# Fitting an antibody to the copper-binding protein CusF

How do you cover an oily surface without stranding the polar groups scattered through it? This site on CusF, a copper-binding protein from Alphaproteobacteria, poses that problem. Its strands and loops mix valines, prolines, methionines and a tryptophan with threonines, a glutamine, an arginine and exposed backbone. Burying the first group releases water, while burying the second costs hydrogen bonds that a binder has to replace.

The target sequence: MKGMSGMAGMDKKAPAAKTGQGVGVITAIDAKANKLTIQHGPIPAVGWPAMTVAFKANPPTLLRGLRVGQRIGFDVKTQGMAAEVTAVRPQ

The starting antibody Fv: VH: EVQLLESGPELVRLGASVKVSCKASGYTSPLDVDYWVKQSHGKSLEWIGYIDPDFGIISYNQKFKGKATLTVDKSSSTAFMHLNSLTSEDSAVYYCARHVARPLTGRAVWYWGQGTSVTVSS VL: DIVMTQAAPSVPVTPGESVSISCRSSKSLLLPLYMFSLYWFLQRPGQSPQLLIYRASNRASGVPDRFSGSGSGTAFTLRISKVEAEDVGVYYCMQDLGGRLTFGGGTKLDVK

Here is the predicted structure of the unmutated complex.
Amino acid sequence: MKGMSGMAGMDKKAPAAKTGQGVGVITAIDAKANKLTIQHGPIPAVGWPAMTVAFKANPPTLLRGLRVGQRIGFDVKTQGMAAEVTAVRPQ
Amino acid sequence: EVQLLESGPELVRLGASVKVSCKASGYTSPLDVDYWVKQSHGKSLEWIGYIDPDFGIISYNQKFKGKATLTVDKSSSTAFMHLNSLTSEDSAVYYCARHVARPLTGRAVWYWGQGTSVTVSS
Amino acid sequence: DIVMTQAAPSVPVTPGESVSISCRSSKSLLLPLYMFSLYWFLQRPGQSPQLLIYRASNRASGVPDRFSGSGSGTAFTLRISKVEAEDVGVYYCMQDLGGRLTFGGGTKLDVK
Repeated sequence: MKGMSGMAGMDKKAPAAKTGQGVGVITAIDAKANKLTIQHGPIPAVGWPAMTVAFKANPPTLLRGLRVGQRIGFDVKTQGMAAEVTAVRPQ
Repeated sequence: EVQLLESGPELVRLGASVKVSCKASGYTSPLDVDYWVKQSHGKSLEWIGYIDPDFGIISYNQKFKGKATLTVDKSSSTAFMHLNSLTSEDSAVYYCARHVARPLTGRAVWYWGQGTSVTVSS
Repeated sequence: DIVMTQAAPSVPVTPGESVSISCRSSKSLLLPLYMFSLYWFLQRPGQSPQLLIYRASNRASGVPDRFSGSGSGTAFTLRISKVEAEDVGVYYCMQDLGGRLTFGGGTKLDVK
């Protein structure tokens, strides 16, 4: 789901969304919080170096069948400090 | 701890090619990213590109596309940088460097080879 | 590319004194969790660079606590308290956003 937050009552323009593709290893899964933590290499399209980030999964069903330690490719969408994984591919 | 050992100094002719190697030993991780950096005499450091051998990703500084080619031999834990069509502007010290993607233990995030001096002569 | 600027090409210092080395970037280096894509290296004469500070403020393993990093956004500082003779060399700042590295021009610490 690609929603721009804060449409009602906003008095400033939201940061531009960026999308990209990364590769990495899953280091944590918190299904209750809908979070997927990935230790990943650089993601040039979103301006990130190699680092570890906890992502919101969108849709949350992406978390099904994933395991800690699994090597994945993934699609990411960032907006300001927010980050979502929008696709996951086993490696 | 990672140790990076580069090949020794090279004296090469204008228009020739050179291949610099970087052998990794000690602790390594499948998420280590191997970087190449140029330092011309009396100047700062300039990024050439990186290679992630475990995921098959290569990225170049646009300035070095067509000049540098990065490869890895995984079986020997050795990265290579090939420089073609050498000119005097290619004379420099070339470093390999490795970024540990995750500083879980507070360990150093960047390791460097000792540098390879390349001198291009006419 | 992100330009990294170290305005001072050299700084003379006497052992036991403290010194600060400045670095500015042409673009914010902000990452999630208030981290910054900024590193400090020391290159001693005839040697390769050695990591001192990662992500702006974190000392690398084995680096004495007389070295500290600070700053945010586009302005960063390396502080060396109680400078020792072995601290001689050139100090570089670096950023790694997007996996693309750029370095400052270096600041030589000239220890008497």

Every structure and outcome here is computed, and none comes from an experiment. Binder residues carry H: for the heavy chain or L: for the light chain, while unprefixed residues belong to CusF. Numbering runs sequentially along each chain. Each variant is built on and compared with the reference, the best design so far, which is initially the starting Fv.

## L:D96W

What happens to binding when the binder carries L:D96W? It probably deteriorates sharply. L:Asp96, in CDR-L3, rests against Pro49. Tryptophan often stacks well on proline, but this variant finds no reliable pose, perhaps because the indole has too little room.

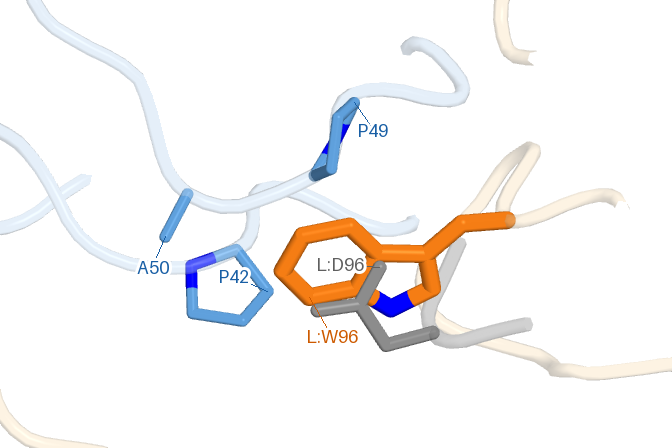
L:D96W near Pro42, Pro49 and Ala50, with the old side chain gray, the new one orange and target residues blue. Here and below, any dashes link polar atoms that lie close in one sampled model; the text counts only contacts that most of the models share.

## H:F55N

Does H:F55N weaken or strengthen binding? It is predicted to weaken it greatly. H:Phe55, in CDR-H2, lies across Val23, Gly24, Arg71 and Gln91. With asparagine, the complex has no dependable arrangement. A small polar amide presumably cannot replace that broad ring.

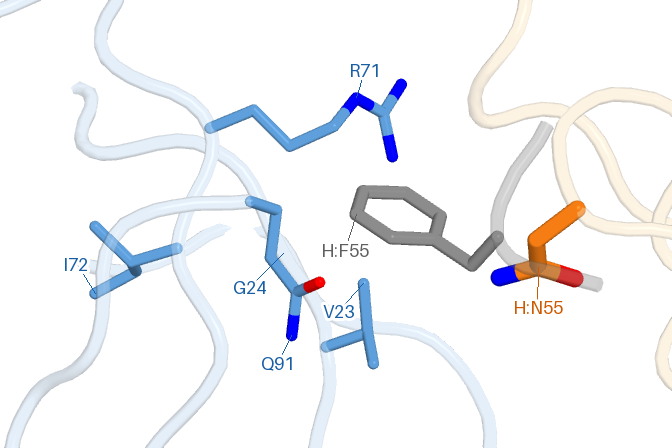
H:F55N with Val23, Gly24, Arg71 and Gln91.

## L:L31A

How would you describe the impact of L:L31A? Negative, most likely. Alanine keeps the contact that L:Leu31 makes from CDR-L1 to Pro49, while L:Tyr34 picks up Met81 and L:Leu97 reaches Pro49. The loss may come from a methyl group burying less surface than leucine does.

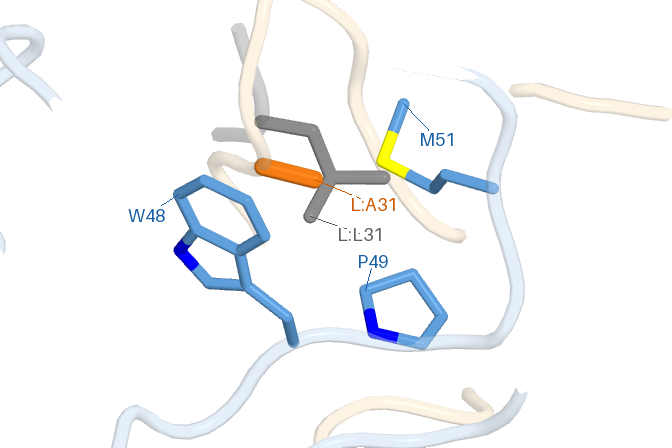
L:L31A beside Trp48, Pro49 and Met51.

## H:Y50W/D52G/R102L and L:P32E

Does binding survive H:Y50W/D52G/R102L with L:P32E intact? No, it is predicted to fall steeply. In the reference, H:Tyr50 meets Pro42, H:Asp52 grazes Val23, H:Arg102 has no lasting partner, and L:Pro32 sits against Trp48 and Met51. The variant has no trustworthy pose. Charge beside that oily pair is one suspect, but the mutations cannot be separated.

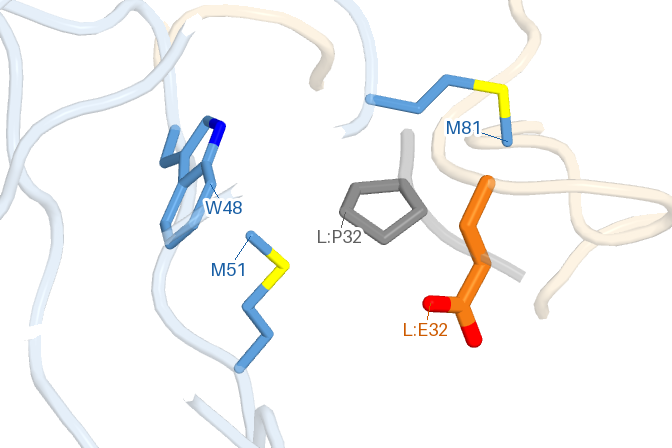
L:P32E near Trp48, Met51 and Met81.

## H:L31I

What does H:L31I do to binding? It probably improves it. In CDR-H1, leucine touches Val25 and Gln39, whereas isoleucine touches Gly24 and Gln39. H:Pro30 takes over Val25, and L:Leu30 gains Met81. Branching closer to the backbone may suit these target strands better. This variant becomes the reference.

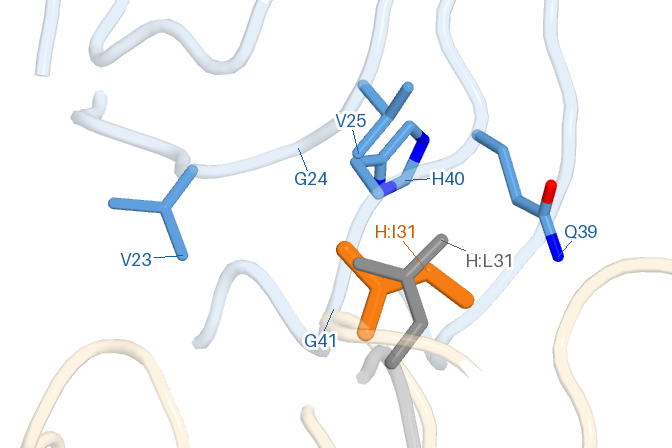
H:L31I among Gly24, Val25 and Gln39.

## H:I31T

Does H:I31T weaken or strengthen binding? Neither, as the prediction holds steady. Threonine gives up Gly24 but stays against Gln39 and hydrogen-bonds to it. It shares isoleucine's beta branch, so shape may matter more here than oiliness. The reference keeps isoleucine.

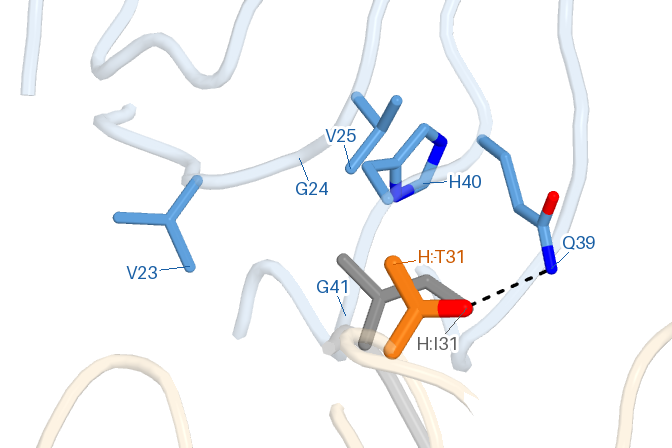
H:I31T among Gly24, Val25 and Gln39.

## H:F55L

What is the impact of H:F55L? Strongly negative, most likely. Leucine holds Val23 and reaches Gly22 but loses Gly24, Arg71 and Gln91. A new contact between H:Pro103 and Thr27 does not compensate. Hydrophobicity alone seems insufficient where a flat ring can span the patch.

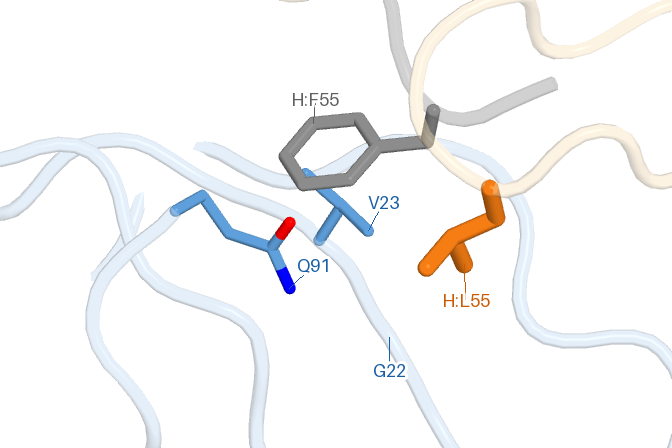
H:F55L near Gly22, Val23 and Gln91, with the old binder laid onto the new pose.

## H:I31L/F55M and L:D96V/G98W

Does binding come through H:I31L/F55M with L:D96V/G98W intact? No, it is expected to weaken greatly. The pose shifts, and H:Pro30 and H:Tyr50 lose Val25 and Pro42. H:Leu31 trades Gln39 for Val23, and H:Met55 retains only Val23, although L:Val96 still meets Pro49.

L:Trp98 reaches Lys18 and Val46 and keeps glycine's backbone bond to Gly47, but loses the one to Trp48. The missing H:Phe55 ring is a plausible contributor, though blame cannot be assigned.

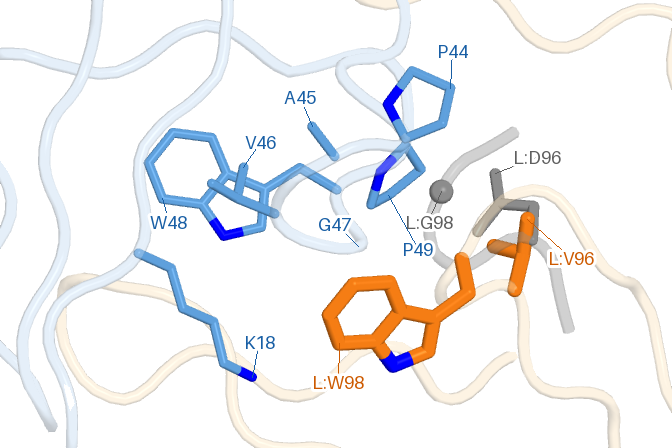
L:D96V/G98W near Lys18, Val46, Gly47, Trp48 and Pro49.

## L:L31P

What happens to binding with L:L31P? It probably deteriorates sharply. Leucine touches Pro49 and Met51 in this reference, while proline only brushes Met81. L:Leu30 and L:Asp96 also lose their partners, despite gains at Gln39 and Val53 elsewhere. Proline's constrained backbone may reshape the loop as well as shortening its reach.

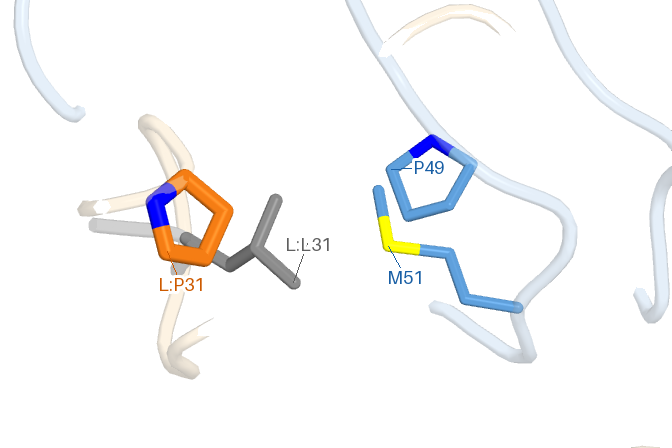
L:L31P with Pro49 and Met51.

## H:D52F

Does H:D52F weaken or strengthen binding? The prediction is that it strengthens it. Aspartate hardly reaches Val23, whereas phenylalanine settles against Val23 and Gly41, plausibly covering a patch that offers a carboxylate little.

CDR-H3 also gains hydrogen bonds, from the backbones of H:Ala101 and H:Arg102 to Thr52 and from that of H:Pro103 to Thr27. Although L:Leu31 and L:Pro32 release Met51, this is the new reference.

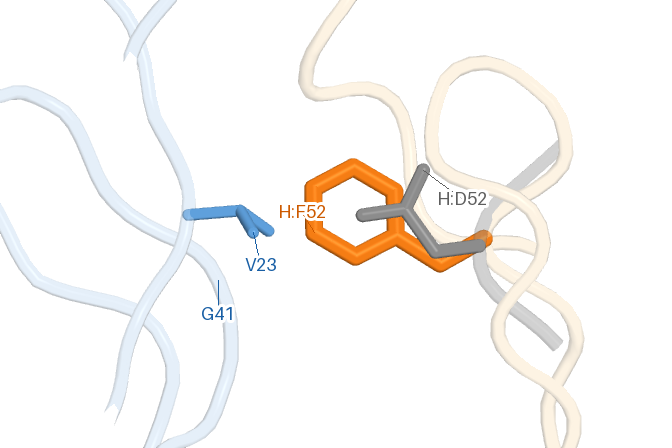
H:D52F beside Val23 and Gly41.

## H:Y50R and L:P32V/G98F/G99A

How would you describe the impact of H:Y50R with L:P32V/G98F/G99A? Most likely very negative, and no convincing pose emerges. The mutations replace H:Tyr50 on Pro42, L:Pro32 on Trp48, L:Gly98 with its backbone bonds to Gly47 and Trp48, and the loosely engaged L:Gly99. Side chains on those glycines could crowd the target loop, but that idea is not tested alone.

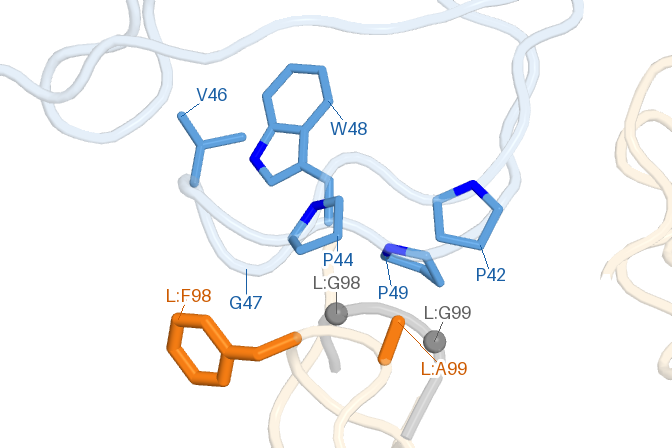
L:G98F/G99A near Pro42, Gly47, Trp48 and Pro49.

## H:F55Y/R102Y/L104K and L:L33V

Does binding survive H:F55Y/R102Y/L104K with L:L33V intact? No, it probably weakens. H:Tyr55 keeps most of phenylalanine's footprint and bonds to the Gly24 backbone, but leaves Arg71, which forms a salt bridge with H:Asp54. L:Val33 remains marginal at Met81.

Meanwhile, H:Tyr102 and H:Lys104 lose their predecessors' holds on Thr52 and Thr27, and neighboring backbone bonds to both threonines vanish. This loosening of CDR-H3 may explain the decline, so tyrosine at H:55 cannot be judged separately.

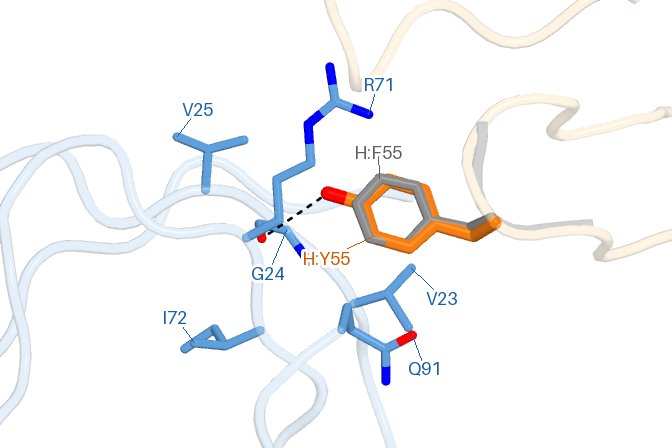
H:F55Y with Val23, Gly24, Arg71 and Gln91.

## H:A101T/R102G and L:P32I/L33G

What happens when the binder carries H:A101T/R102G with L:P32I/L33G? Binding probably improves. H:Thr101 keeps alanine's backbone bond to Gln39 and adds one through its hydroxyl, while exchanging Met51 and Thr52 for Ala50. H:Gly102 preserves the backbone bond to Thr52.

L:Ile32 bridges Trp48 and Met81, where proline touches only Trp48, and L:Gly33 stays peripheral. H:Asp54 swaps a backbone bond to Arg71 for a salt bridge, while H:Leu104 and L:Leu30 lose contact. The added polar pairing and nonpolar coverage could both help. All four mutations enter the reference, with the credit shared.

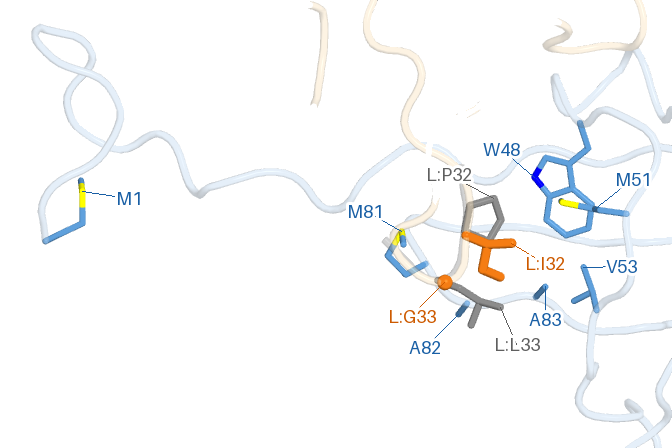
L:P32I/L33G near Trp48, Met51 and Met81.

## H:D54N/G102K and L:L31D/S37N

Does H:D54N/G102K with L:L31D/S37N weaken or strengthen binding? It is predicted to weaken it greatly. Neutral H:Asn54 cannot keep the Arg71 salt bridge, and L:Asp31 leaves Pro49, its backbone bonding to Lys18. H:Thr101 also loses its side-chain bond to Gln39.

H:Lys102 retains the Thr52 bond, and L:Asn37 gains a hold on Gly47 and Pro49. The lost charge pair and leucine plausibly outweigh these, though neither is isolated here.

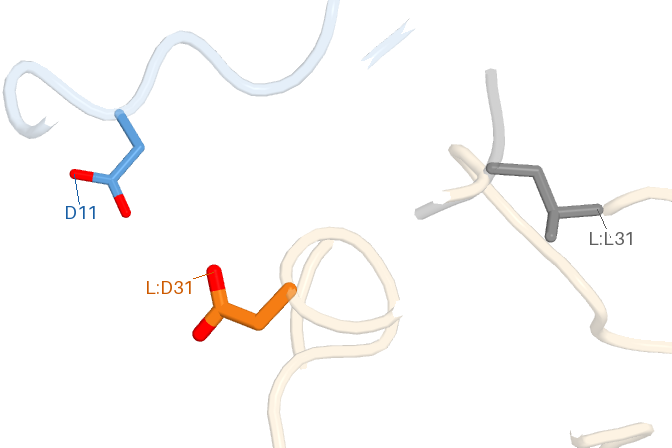
L:L31D with Asp11, the old binder laid onto the new pose.

## H:P103Q

What is the impact of H:P103Q? Negligible, most likely. Glutamine rests on Thr27 as proline does, but without the backbone hydrogen bond. That bond appears dispensable, and the reference is unchanged.

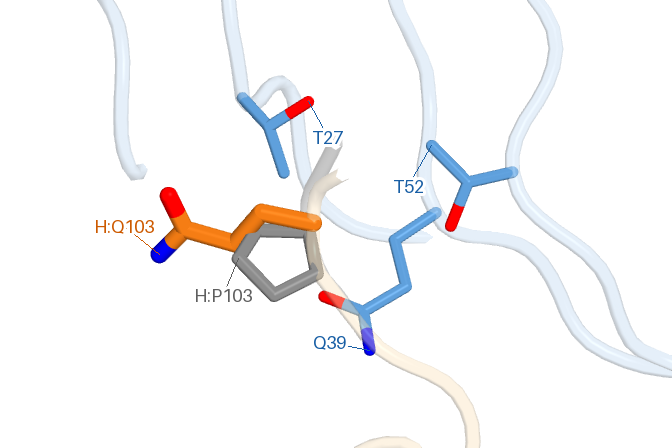
H:P103Q near Thr27, Gln39 and Thr52.

## H:I57L/H99N/T101E and L:I32P

Does binding survive H:I57L/H99N/T101E with L:I32P intact? No, it is expected to weaken. H:Leu57 keeps Val23, but H:Asn99 slips from histidine's place on Ala50. H:Glu101 bonds to Gln39 by its side chain only and also leaves Ala50. L:Pro32 keeps Trp48 and swaps Met81 for Met51. With backbone bonds to Thr52 and Thr27 gone too, cumulative loosening of CDR-H3 is a reasonable guess.

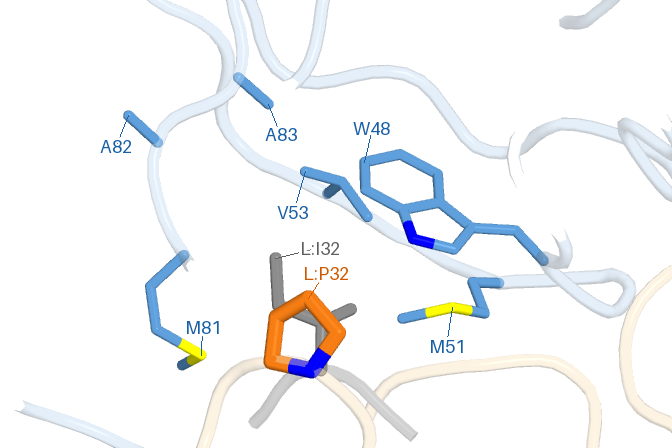
L:I32P near Trp48, Met51 and Met81.

## H:G102Y

What happens to binding with H:G102Y? It probably stays level. Tyrosine loses the Thr52 backbone bond and only skims Gln39. H:His99 releases Ala50, and H:Pro103 trades its Thr27 bond for contact with Gln39 and Thr52, which may compensate. Glycine stays in the reference.

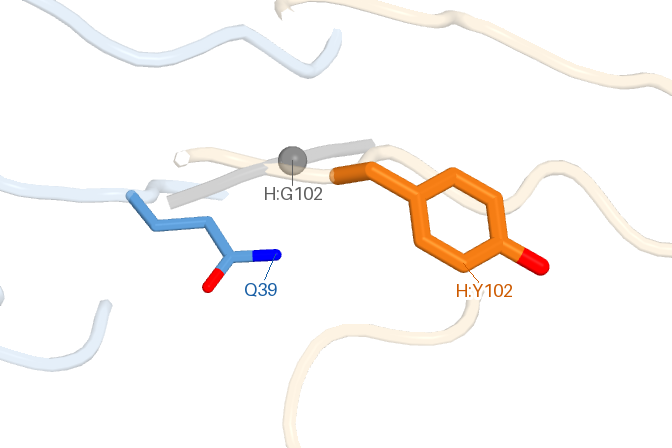
H:G102Y beside Gln39.

## H:P103L

Does H:P103L weaken or strengthen binding? Neither, by prediction. Like glutamine, leucine touches Thr27 without proline's backbone bond. H:Thr105 gains a bond to the Thr52 backbone, and L:Leu30 regains Met81. The position seems indifferent to polarity, and proline stays.

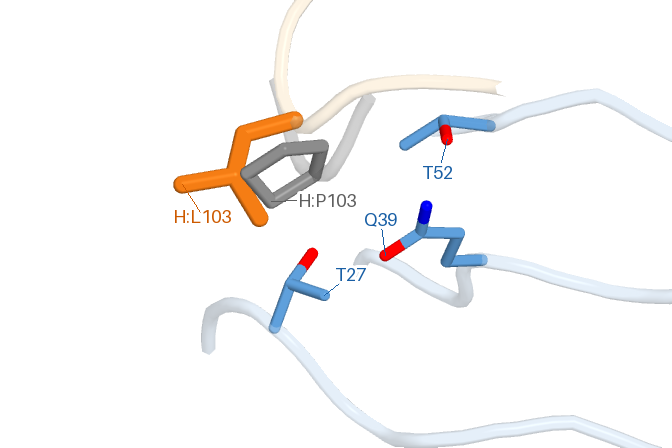
H:P103L near Thr27, Gln39 and Thr52.

## What CusF asks of a binder

The best design carries H:L31I/D52F/A101T/R102G and L:P32I/L33G. It is predicted to bind far better than the start, with a confidently modelled interface.

Its sequence: VH: EVQLLESGPELVRLGASVKVSCKASGYTSPIDVDYWVKQSHGKSLEWIGYIFPDFGIISYNQKFKGKATLTVDKSSSTAFMHLNSLTSEDSAVYYCARHVTGPLTGRAVWYWGQGTSVTVSS VL: DIVMTQAAPSVPVTPGESVSISCRSSKSLLLIGYMFSLYWFLQRPGQSPQLLIYRASNRASGVPDRFSGSGSGTAFTLRISKVEAEDVGVYYCMQDLGGRLTFGGGTKLDVK

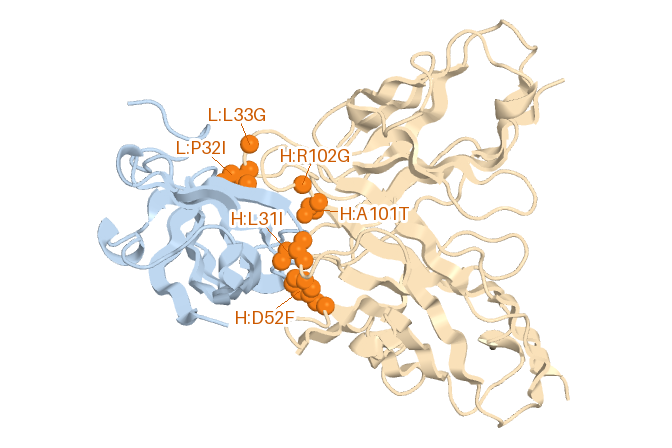
The final complex, with CusF pale blue, the binder pale orange and side chains that differ from the start as orange spheres.

The predictions favor aromatic cover around Val23, with phenylalanine at H:55 spanning to Arg71 and Gln91, and another at H:52 reaching Gly41. Beside Gln39, they favor a beta-branched residue at H:31, either isoleucine or threonine. On the light chain, they favor leucine at L:31 against Pro49.

Other features are supported only by combined mutations: H:Thr101 bonding to Gln39, H:Asp54 pairing with Arg71, L:Ile32 bridging Trp48 and Met81, H:Tyr50 on Pro42, and L:Gly98 meeting the Gly47 backbone. H:102 and H:103 tolerate quite different side chains.

The predictions argue against replacing the H:55 ring with a polar or aliphatic side chain, putting alanine or proline at L:31, or placing tryptophan at L:96. They favor close-fitting nonpolar cover, with polar groups where CusF offers them a partner.